Interviewer: The target is an anti-sigma factor antagonist: MTHELTVRSRTGPAGPVIALAGELDHHTAPQVRALLPGLALRPGQQLVVDLARLTLCDSSGITVLIAARNLALAADATVVLTAVPDRVSRIIRTVGLEQVFHTHPTAQAAEAAWTPPSDSAPLLPPGR
The starting binder is this nanobody: EVQLVESGGGLVQAGGSLRLSCVASGITLSLNIIAWYRQPPGNERDWVATIFGSDIFYADSVKGRFTVSRDNAKNTLYLQMNSLEPEDTATYYCWDFNHDIWGQGTLVTVSS

Folding the sequences together gives this model.
Amino acid sequence: MTHELTVRSRTGPAGPVIALAGELDHHTAPQVRALLPGLALRPGQQLVVDLARLTLCDSSGITVLIAARNLALAADATVVLTAVPDRVSRIIRTVGLEQVFHTHPTAQAAEAAWTPPSDSAPLLPPGR
Amino acid sequence: EVQLVESGGGLVQAGGSLRLSCVASGITLSLNIIAWYRQPPGNERDWVATIFGSDIFYADSVKGRFTVSRDNAKNTLYLQMNSLEPEDTATYYCWDFNHDIWGQGTLVTVSS
Repeated sequence: MTHELTVRSRTGPAGPVIALAGELDHHTAPQVRALLPGLALRPGQQLVVDLARLTLCDSSGITVLIAARNLALAADATVVLTAVPDRVSRIIRTVGLEQVFHTHPTAQAAEAAWTPPSDSAPLLPPGR
Repeated sequence: EVQLVESGGGLVQAGGSLRLSCVASGITLSLNIIAWYRQPPGNERDWVATIFGSDIFYADSVKGRFTVSRDNAKNTLYLQMNSLEPEDTATYYCWDFNHDIWGQGTLVTVSS
């Protein structure tokens, strides 16, 4: 039995995108958790966690999703999950986190629903 | 062996308060995803709240009325229920997601 996870990150129009492929469990969760602090997430942005290729998510995996949410909240940003497999969606519902995570069918759908921040309207300009 | 034991249920008038306890053995509550569920008579179990570490999440129906807390020294989880309504009548369970273990439940009856 092989516990493998591939993590790919990129910058999307609304913010960072992390794609998880494989098994997110006790053995692989540390890899993702170590990546999170390095994300450049700014106020009004959206962290996309793309689960299209996720094949397994256990309790350790759920803790990683909570950590991603907490990172986004600390940055005055949001987190969205995309392409959540049915089994993972059922787990999220069972642990009561359905209300906590916004989901979209694809990263493109999440991007289309995203509203750019109106920071250009505030009384203070961005740090120049 | 992992065990969860709920207590503190009883009969209370609408608008009243109760505090439920869930005592754990064989696990350390602060390291696991733990939830409170309730099962109204003749219905399915409904999620009430989830705690993991310092993160606590509540169902919309109980926000502002119910509060979860944990005493790590006693390995005990609490559910403080205020402003109780007849619709809160249910058997309340604590659940350890990591081990898929349920307690026996404690009955709460809210009379109007």

Designer: Every structure and outcome here reflects a computer model's view of the interface, with nothing measured in a lab.

Interviewer: Does the binder's T50I/F52Y variant lose affinity for the target?

Designer: Yes, predicted affinity falls sharply. Binder T50 hydrogen-bonds to the backbone of target V95, and F52 rests on target T63, but the variant has no reliable placement. Isoleucine cannot make that bond, a plausible cause, though the swaps are not separated.

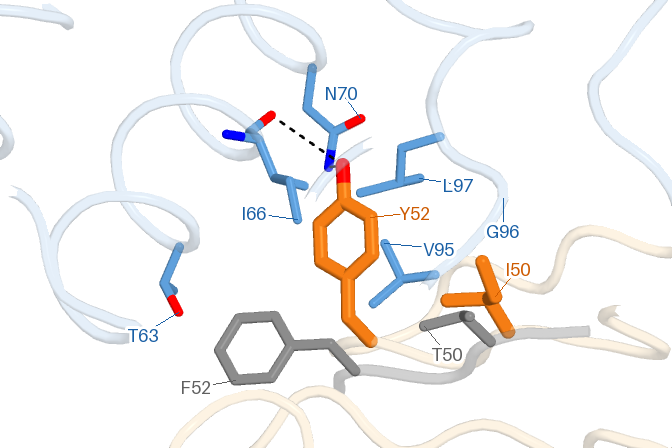
T50I/F52Y is shown near target T63, I66 and V95, with old side chains gray, new ones orange and target residues blue. Dashes in these pictures mark polar contacts in a single prediction; the discussion ignores those that don't recur across predictions.

Interviewer: Does F97L reduce the binder's affinity?

Designer: No, predicted affinity seems steady. Leucine meets target S59, I91 and V95 just as phenylalanine does, so the ring appears dispensable. The starting design remains the baseline.

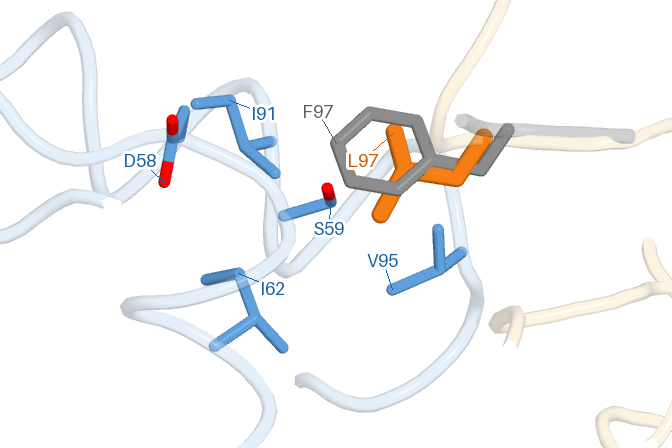
F97L is shown with target S59, I91 and V95.

Interviewer: Does W95N weaken the interaction?

Designer: Yes, the modelled interaction weakens greatly. Binder W95 lies against target T94 and V95, and with asparagine no convincing complex emerges. A small polar group probably cannot replace that broad ring.

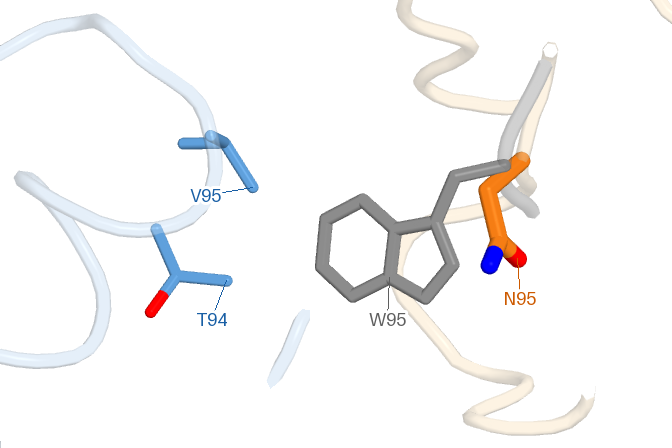
W95N appears beside target T94 and V95.

Interviewer: Give a verdict on F52S: tighter, looser, or the same binding?

Designer: Tighter, by prediction, and it becomes the baseline. Phenylalanine presses on target T63, whereas serine only grazes T63 and I66, so the contacts do not explain the gain.

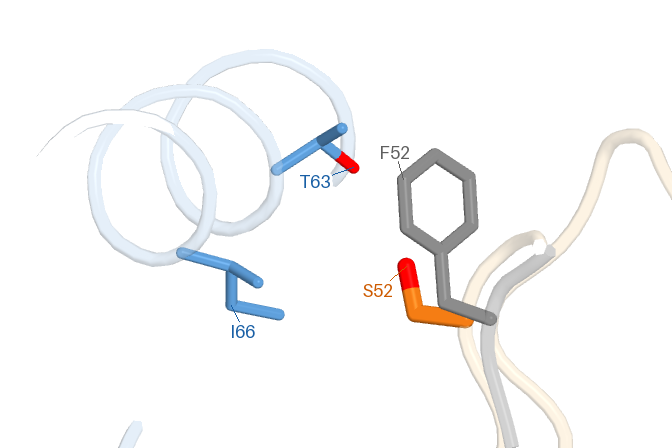
F52S appears beside target T63 and I66.

Interviewer: Were the binder to carry S52Y/G53D/D100N, how would it fare?

Designer: Likely better than the baseline, and all three swaps carry forward. Tyrosine turns serine's light touch into packing against target T63 and I66, and binder I33 gains contact with T63. Binder positions 53 and 100 have no lasting contact before or after. Fuller packing may help, but no swap can claim the credit alone.

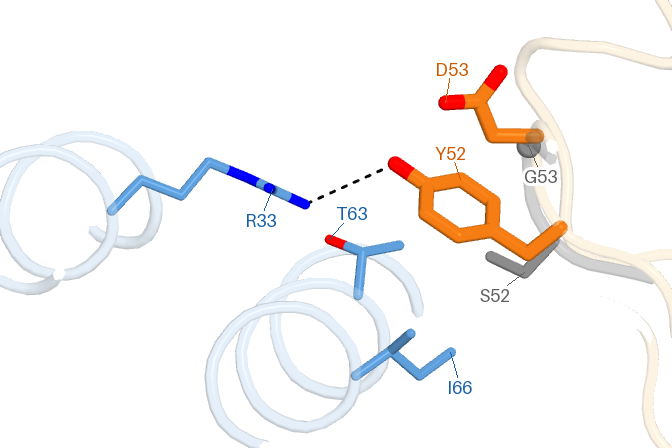
S52Y/G53D is shown with target R33, T63 and I66.

Interviewer: Does the I33Y variant lose affinity?

Designer: Yes, a large loss is predicted. Binder I33, in CDR1, nestles among target S59, I62, T63 and V95. With tyrosine the docking becomes uncertain, perhaps because the ring is too bulky for that space.

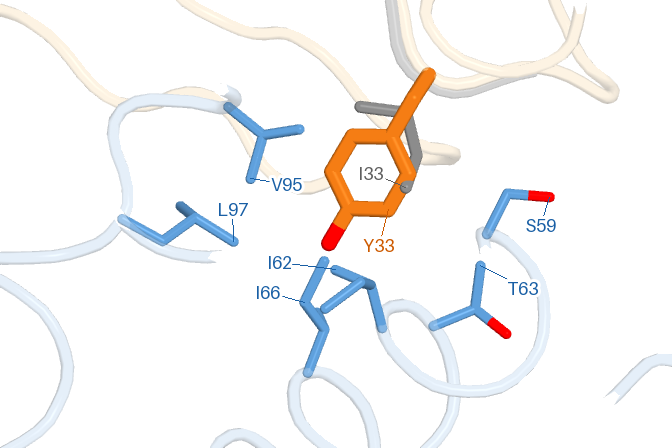
I33Y is laid onto the earlier design's pose, near target S59, I62, T63 and V95.

Interviewer: Does W95L reduce affinity?

Designer: Yes, computed affinity decreases. Tryptophan covers target T94 and V95, while leucine merely brushes T94. Binder W47 gains a hydrogen bond to the target's V95 backbone and contact with its Q99, and binder F97 reaches T94, but these apparently cannot make up for the missing ring.

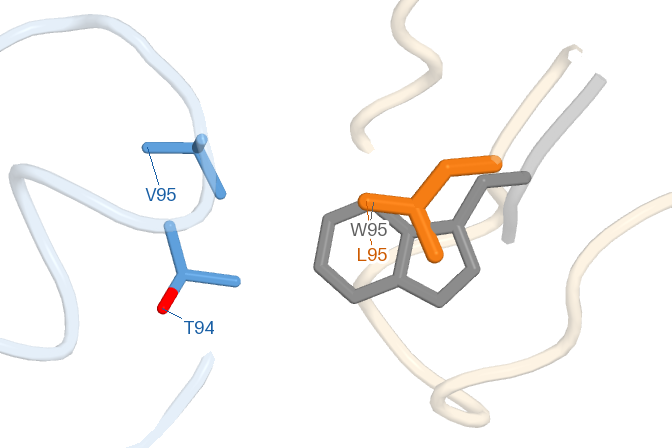
W95L is shown with target T94 and V95.

Interviewer: Does I33L/D55G weaken the interaction?

Designer: Yes, severely in the prediction, which finds no dependable binding arrangement. In the baseline, I33 fits against target S59, I62, T63 and V95, and D55 hydrogen-bonds to target N70. Leucine branches differently and glycine has no side chain to bond with, so either could be responsible.

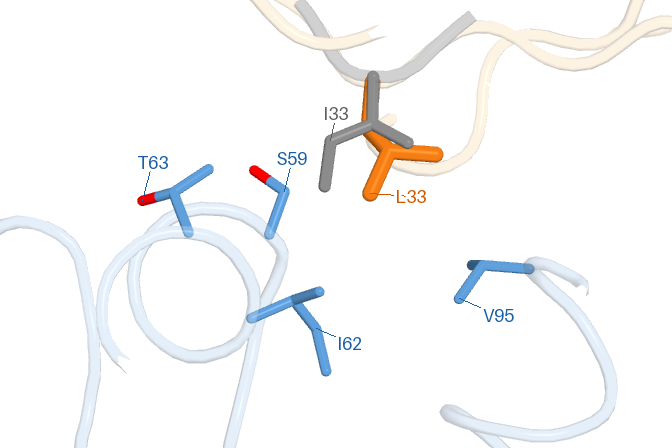
I33L appears among target S59, I62, T63 and V95.

Interviewer: Your verdict on Y52Q: tighter, looser, or the same?

Designer: About the same, as modelled. Glutamine keeps tyrosine's packing against target T63 and I66, suggesting that a neutral side chain with enough reach can stand in for the ring. The baseline keeps tyrosine.

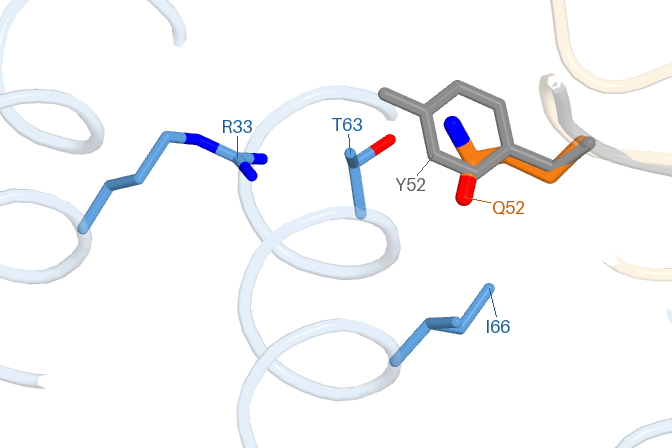
Y52Q is shown with target R33, T63 and I66.

Interviewer: How would a binder carrying D55E/F97Y fare?

Designer: Likely far worse than the baseline. The longer glutamate still touches target N70 but loses aspartate's hydrogen bond. Tyrosine keeps the contacts with target S59, I91 and V95, yet brings a hydroxyl to a largely nonpolar patch. Either change might be costly.

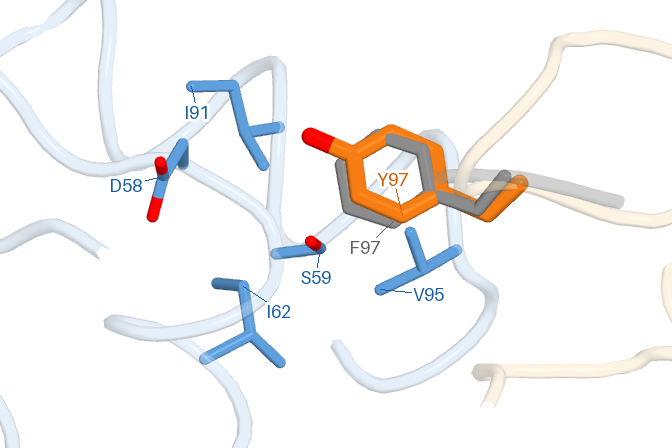
F97Y appears near target S59, I91 and V95.

Interviewer: Does the F57Y/W95H variant lose affinity?

Designer: Yes, much of the predicted affinity is lost, along with any clear placement. Binder F57 ordinarily sits against target I66, L97 and V100, and W95 against target T94 and V95. Both swaps add polarity to hydrophobic contacts, which may be the trouble.

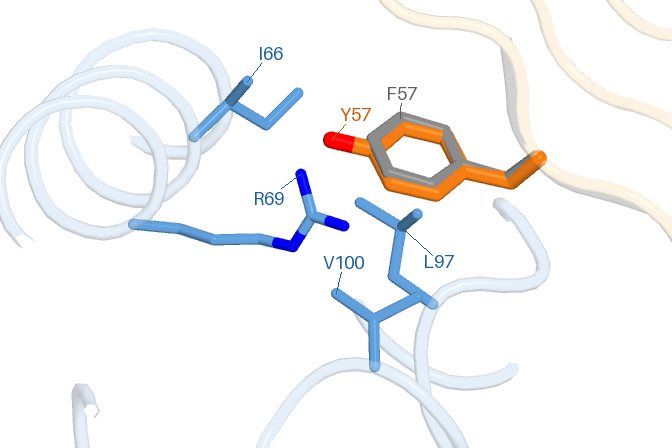
F57Y is overlaid on the earlier design's pose, near target I66, L97 and V100.

Interviewer: Does I33R/Y52W/W95Y reduce affinity?

Designer: Yes, computed affinity drops steeply, and no trustworthy complex forms. Arginine puts a charge where isoleucine meets target I62 and V95, tryptophan adds bulk by target T63 and I66, and tyrosine shrinks the ring over target T94 and V95. Their effects cannot be separated.

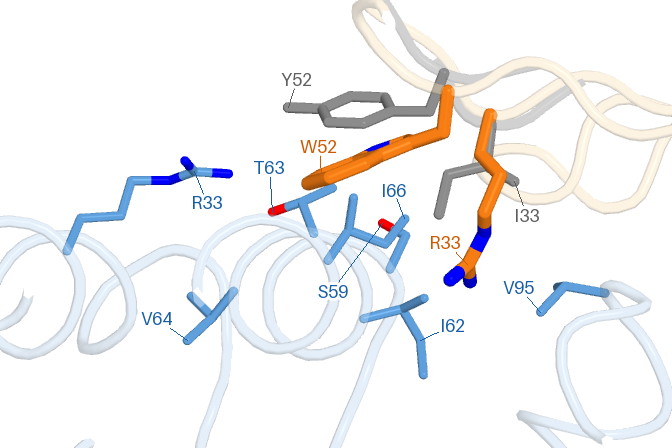
I33R/Y52W is laid onto the earlier design's pose, near target I62, T63, I66 and V95.

Interviewer: Does Y52N/D55V/N98K weaken the interaction?

Designer: Yes, it is expected to weaken greatly. N52 keeps target I66 but loses T63, a contact binder I33 also loses. Valine gives up the hydrogen bond to target N70 and only skims it and R69. Lysine hardly reaches target S59, where asparagine rests. These losses probably add up.

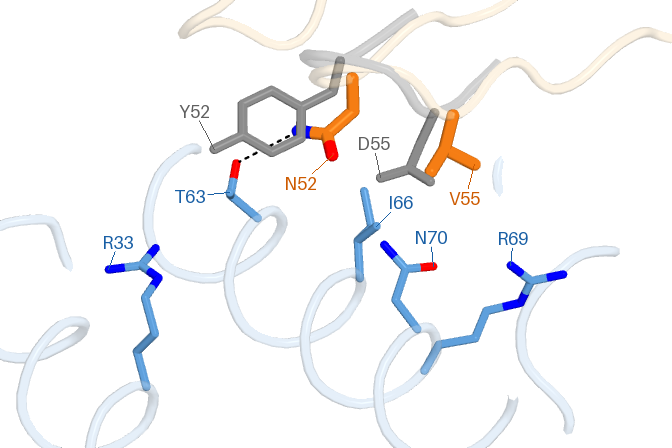
Y52N/D55V is shown with target T63, I66, R69 and N70.

Interviewer: Give a verdict on F57T: tighter, looser, or the same?

Designer: Far looser, by prediction. Phenylalanine spans target I66, L97 and V100, and with threonine the binder finds no settled position. Threonine is probably too short and polar to cover that hydrophobic patch.

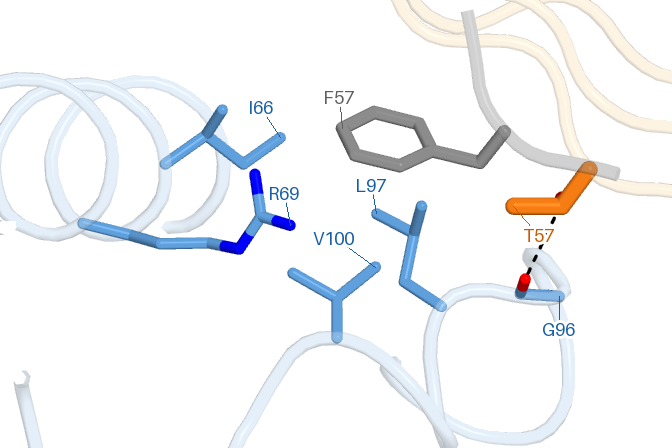
F57T appears near target I66, L97 and V100.

Interviewer: Were the binder to carry F97L/H99S, how would it fare?

Designer: Likely better, and this becomes the baseline. Leucine keeps the contacts with target S59, I91 and V95, while binder position 99 has no stable contact either way. Binder W47 gains a hydrogen bond to the target's V95 backbone, and binder T50 now nestles against V95. F97L alone is neutral in the starting design, so the gain may depend on H99S or the intervening swaps.

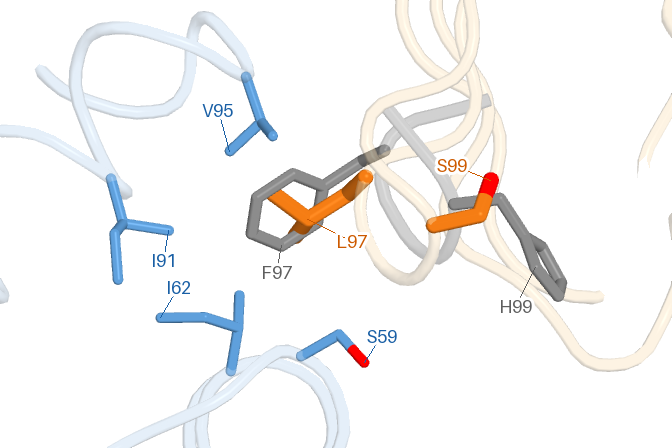
F97L/H99S is shown with target S59, I91 and V95.

Interviewer: Does the D55S/L97F variant lose affinity?

Designer: Yes, predicted affinity is lost. Serine still hydrogen-bonds to target N70, and phenylalanine keeps leucine's partners. However, binder W47 loses its bond to target V95, and both W47 and T50 stop packing there. That mirrors the previous variant and hints at L97F, though D55S may contribute.

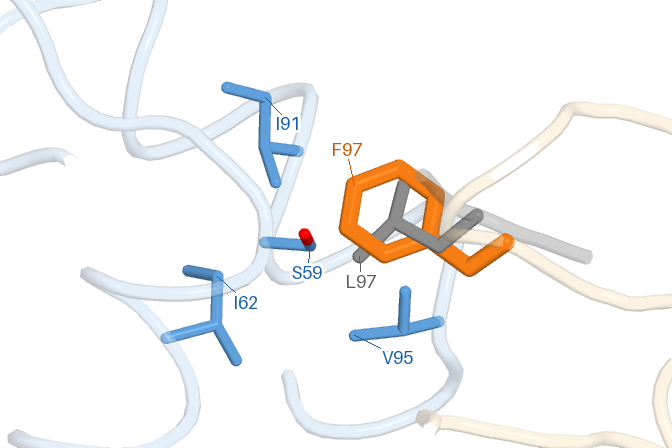
The binder's L97F appears near target S59, I91 and V95.

Interviewer: Does Y52L/F57W/W95R reduce affinity?

Designer: Yes, modelled affinity plunges, and the docking is unreliable. Leucine cannot keep the hydrogen bond that Y52 now makes to target R33. Tryptophan may crowd phenylalanine's place against target R69, L97 and V100, and arginine brings charge to target T94 and V95. Any of these could matter.

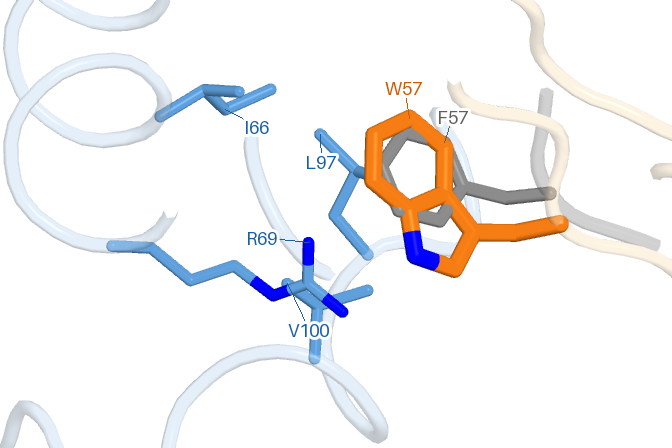
F57W is shown with target R69, L97 and V100.

Interviewer: Does Y52D weaken the interaction?

Designer: Yes, the predicted interaction is far weaker. Tyrosine bonds to target R33 and lies against T63 and I66, while aspartate yields no credible placement. Serine and glutamine are tolerated earlier, so charge beside target I66 is a likelier cause than size alone.

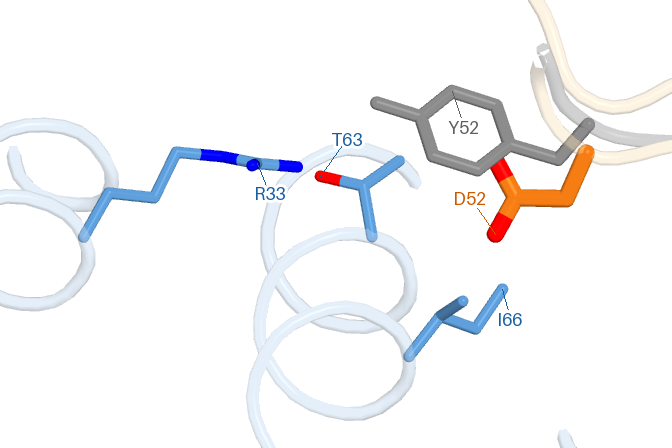
Y52D is overlaid on the earlier design's pose, near target R33, T63 and I66.

Interviewer: Which design is best overall?

Designer: The one carrying F52Y/G53D/F97L/H99S/D100N, which has a confidently modelled interface and is predicted to bind far better than the start: EVQLVESGGGLVQAGGSLRLSCVASGITLSLNIIAWYRQPPGNERDWVATIYDSDIFYADSVKGRFTVSRDNAKNTLYLQMNSLEPEDTATYYCWDLNSNIWGQGTLVTVSS

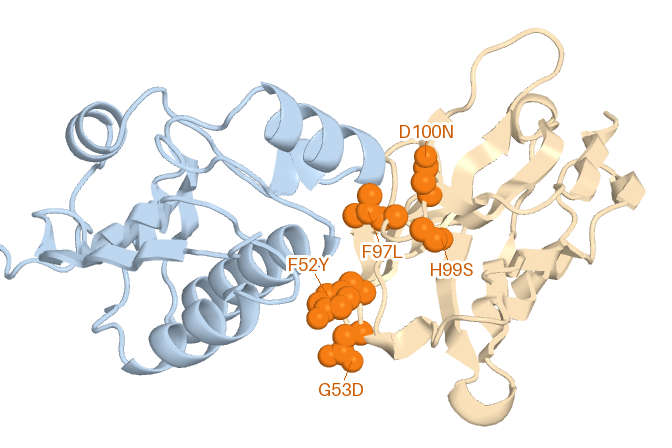
The final complex shows the target in pale blue, the binder in pale orange and side chains that differ from the start as orange spheres.

Interviewer: What does this target want from a binder?

Designer: The predictions favor closely fitted hydrophobic side chains. Binder I33 suits target I62, T63 and V95, binder W95 covers target T94 and V95, and binder F57 covers target L97 and V100. At binder position 97, facing target I91 and V95, leucine does at least as well as phenylalanine.

Hydrogen bonds complete the modelled interface. The binder's framework residues Y37, W47 and T50 hold the target backbone at T94 and V95, while binder Y52, D55 and N98 reach target R33, N70 and S59, respectively. Binder position 52 has some latitude, with neutral, polar tyrosine or glutamine favored.

The predictions argue against tyrosine at binder position 33, aspartate at 52, and smaller side chains at 57 or 95. Losing the hydrogen bonds from positions 50 or 55 also looks risky, though that evidence comes only from combined swaps.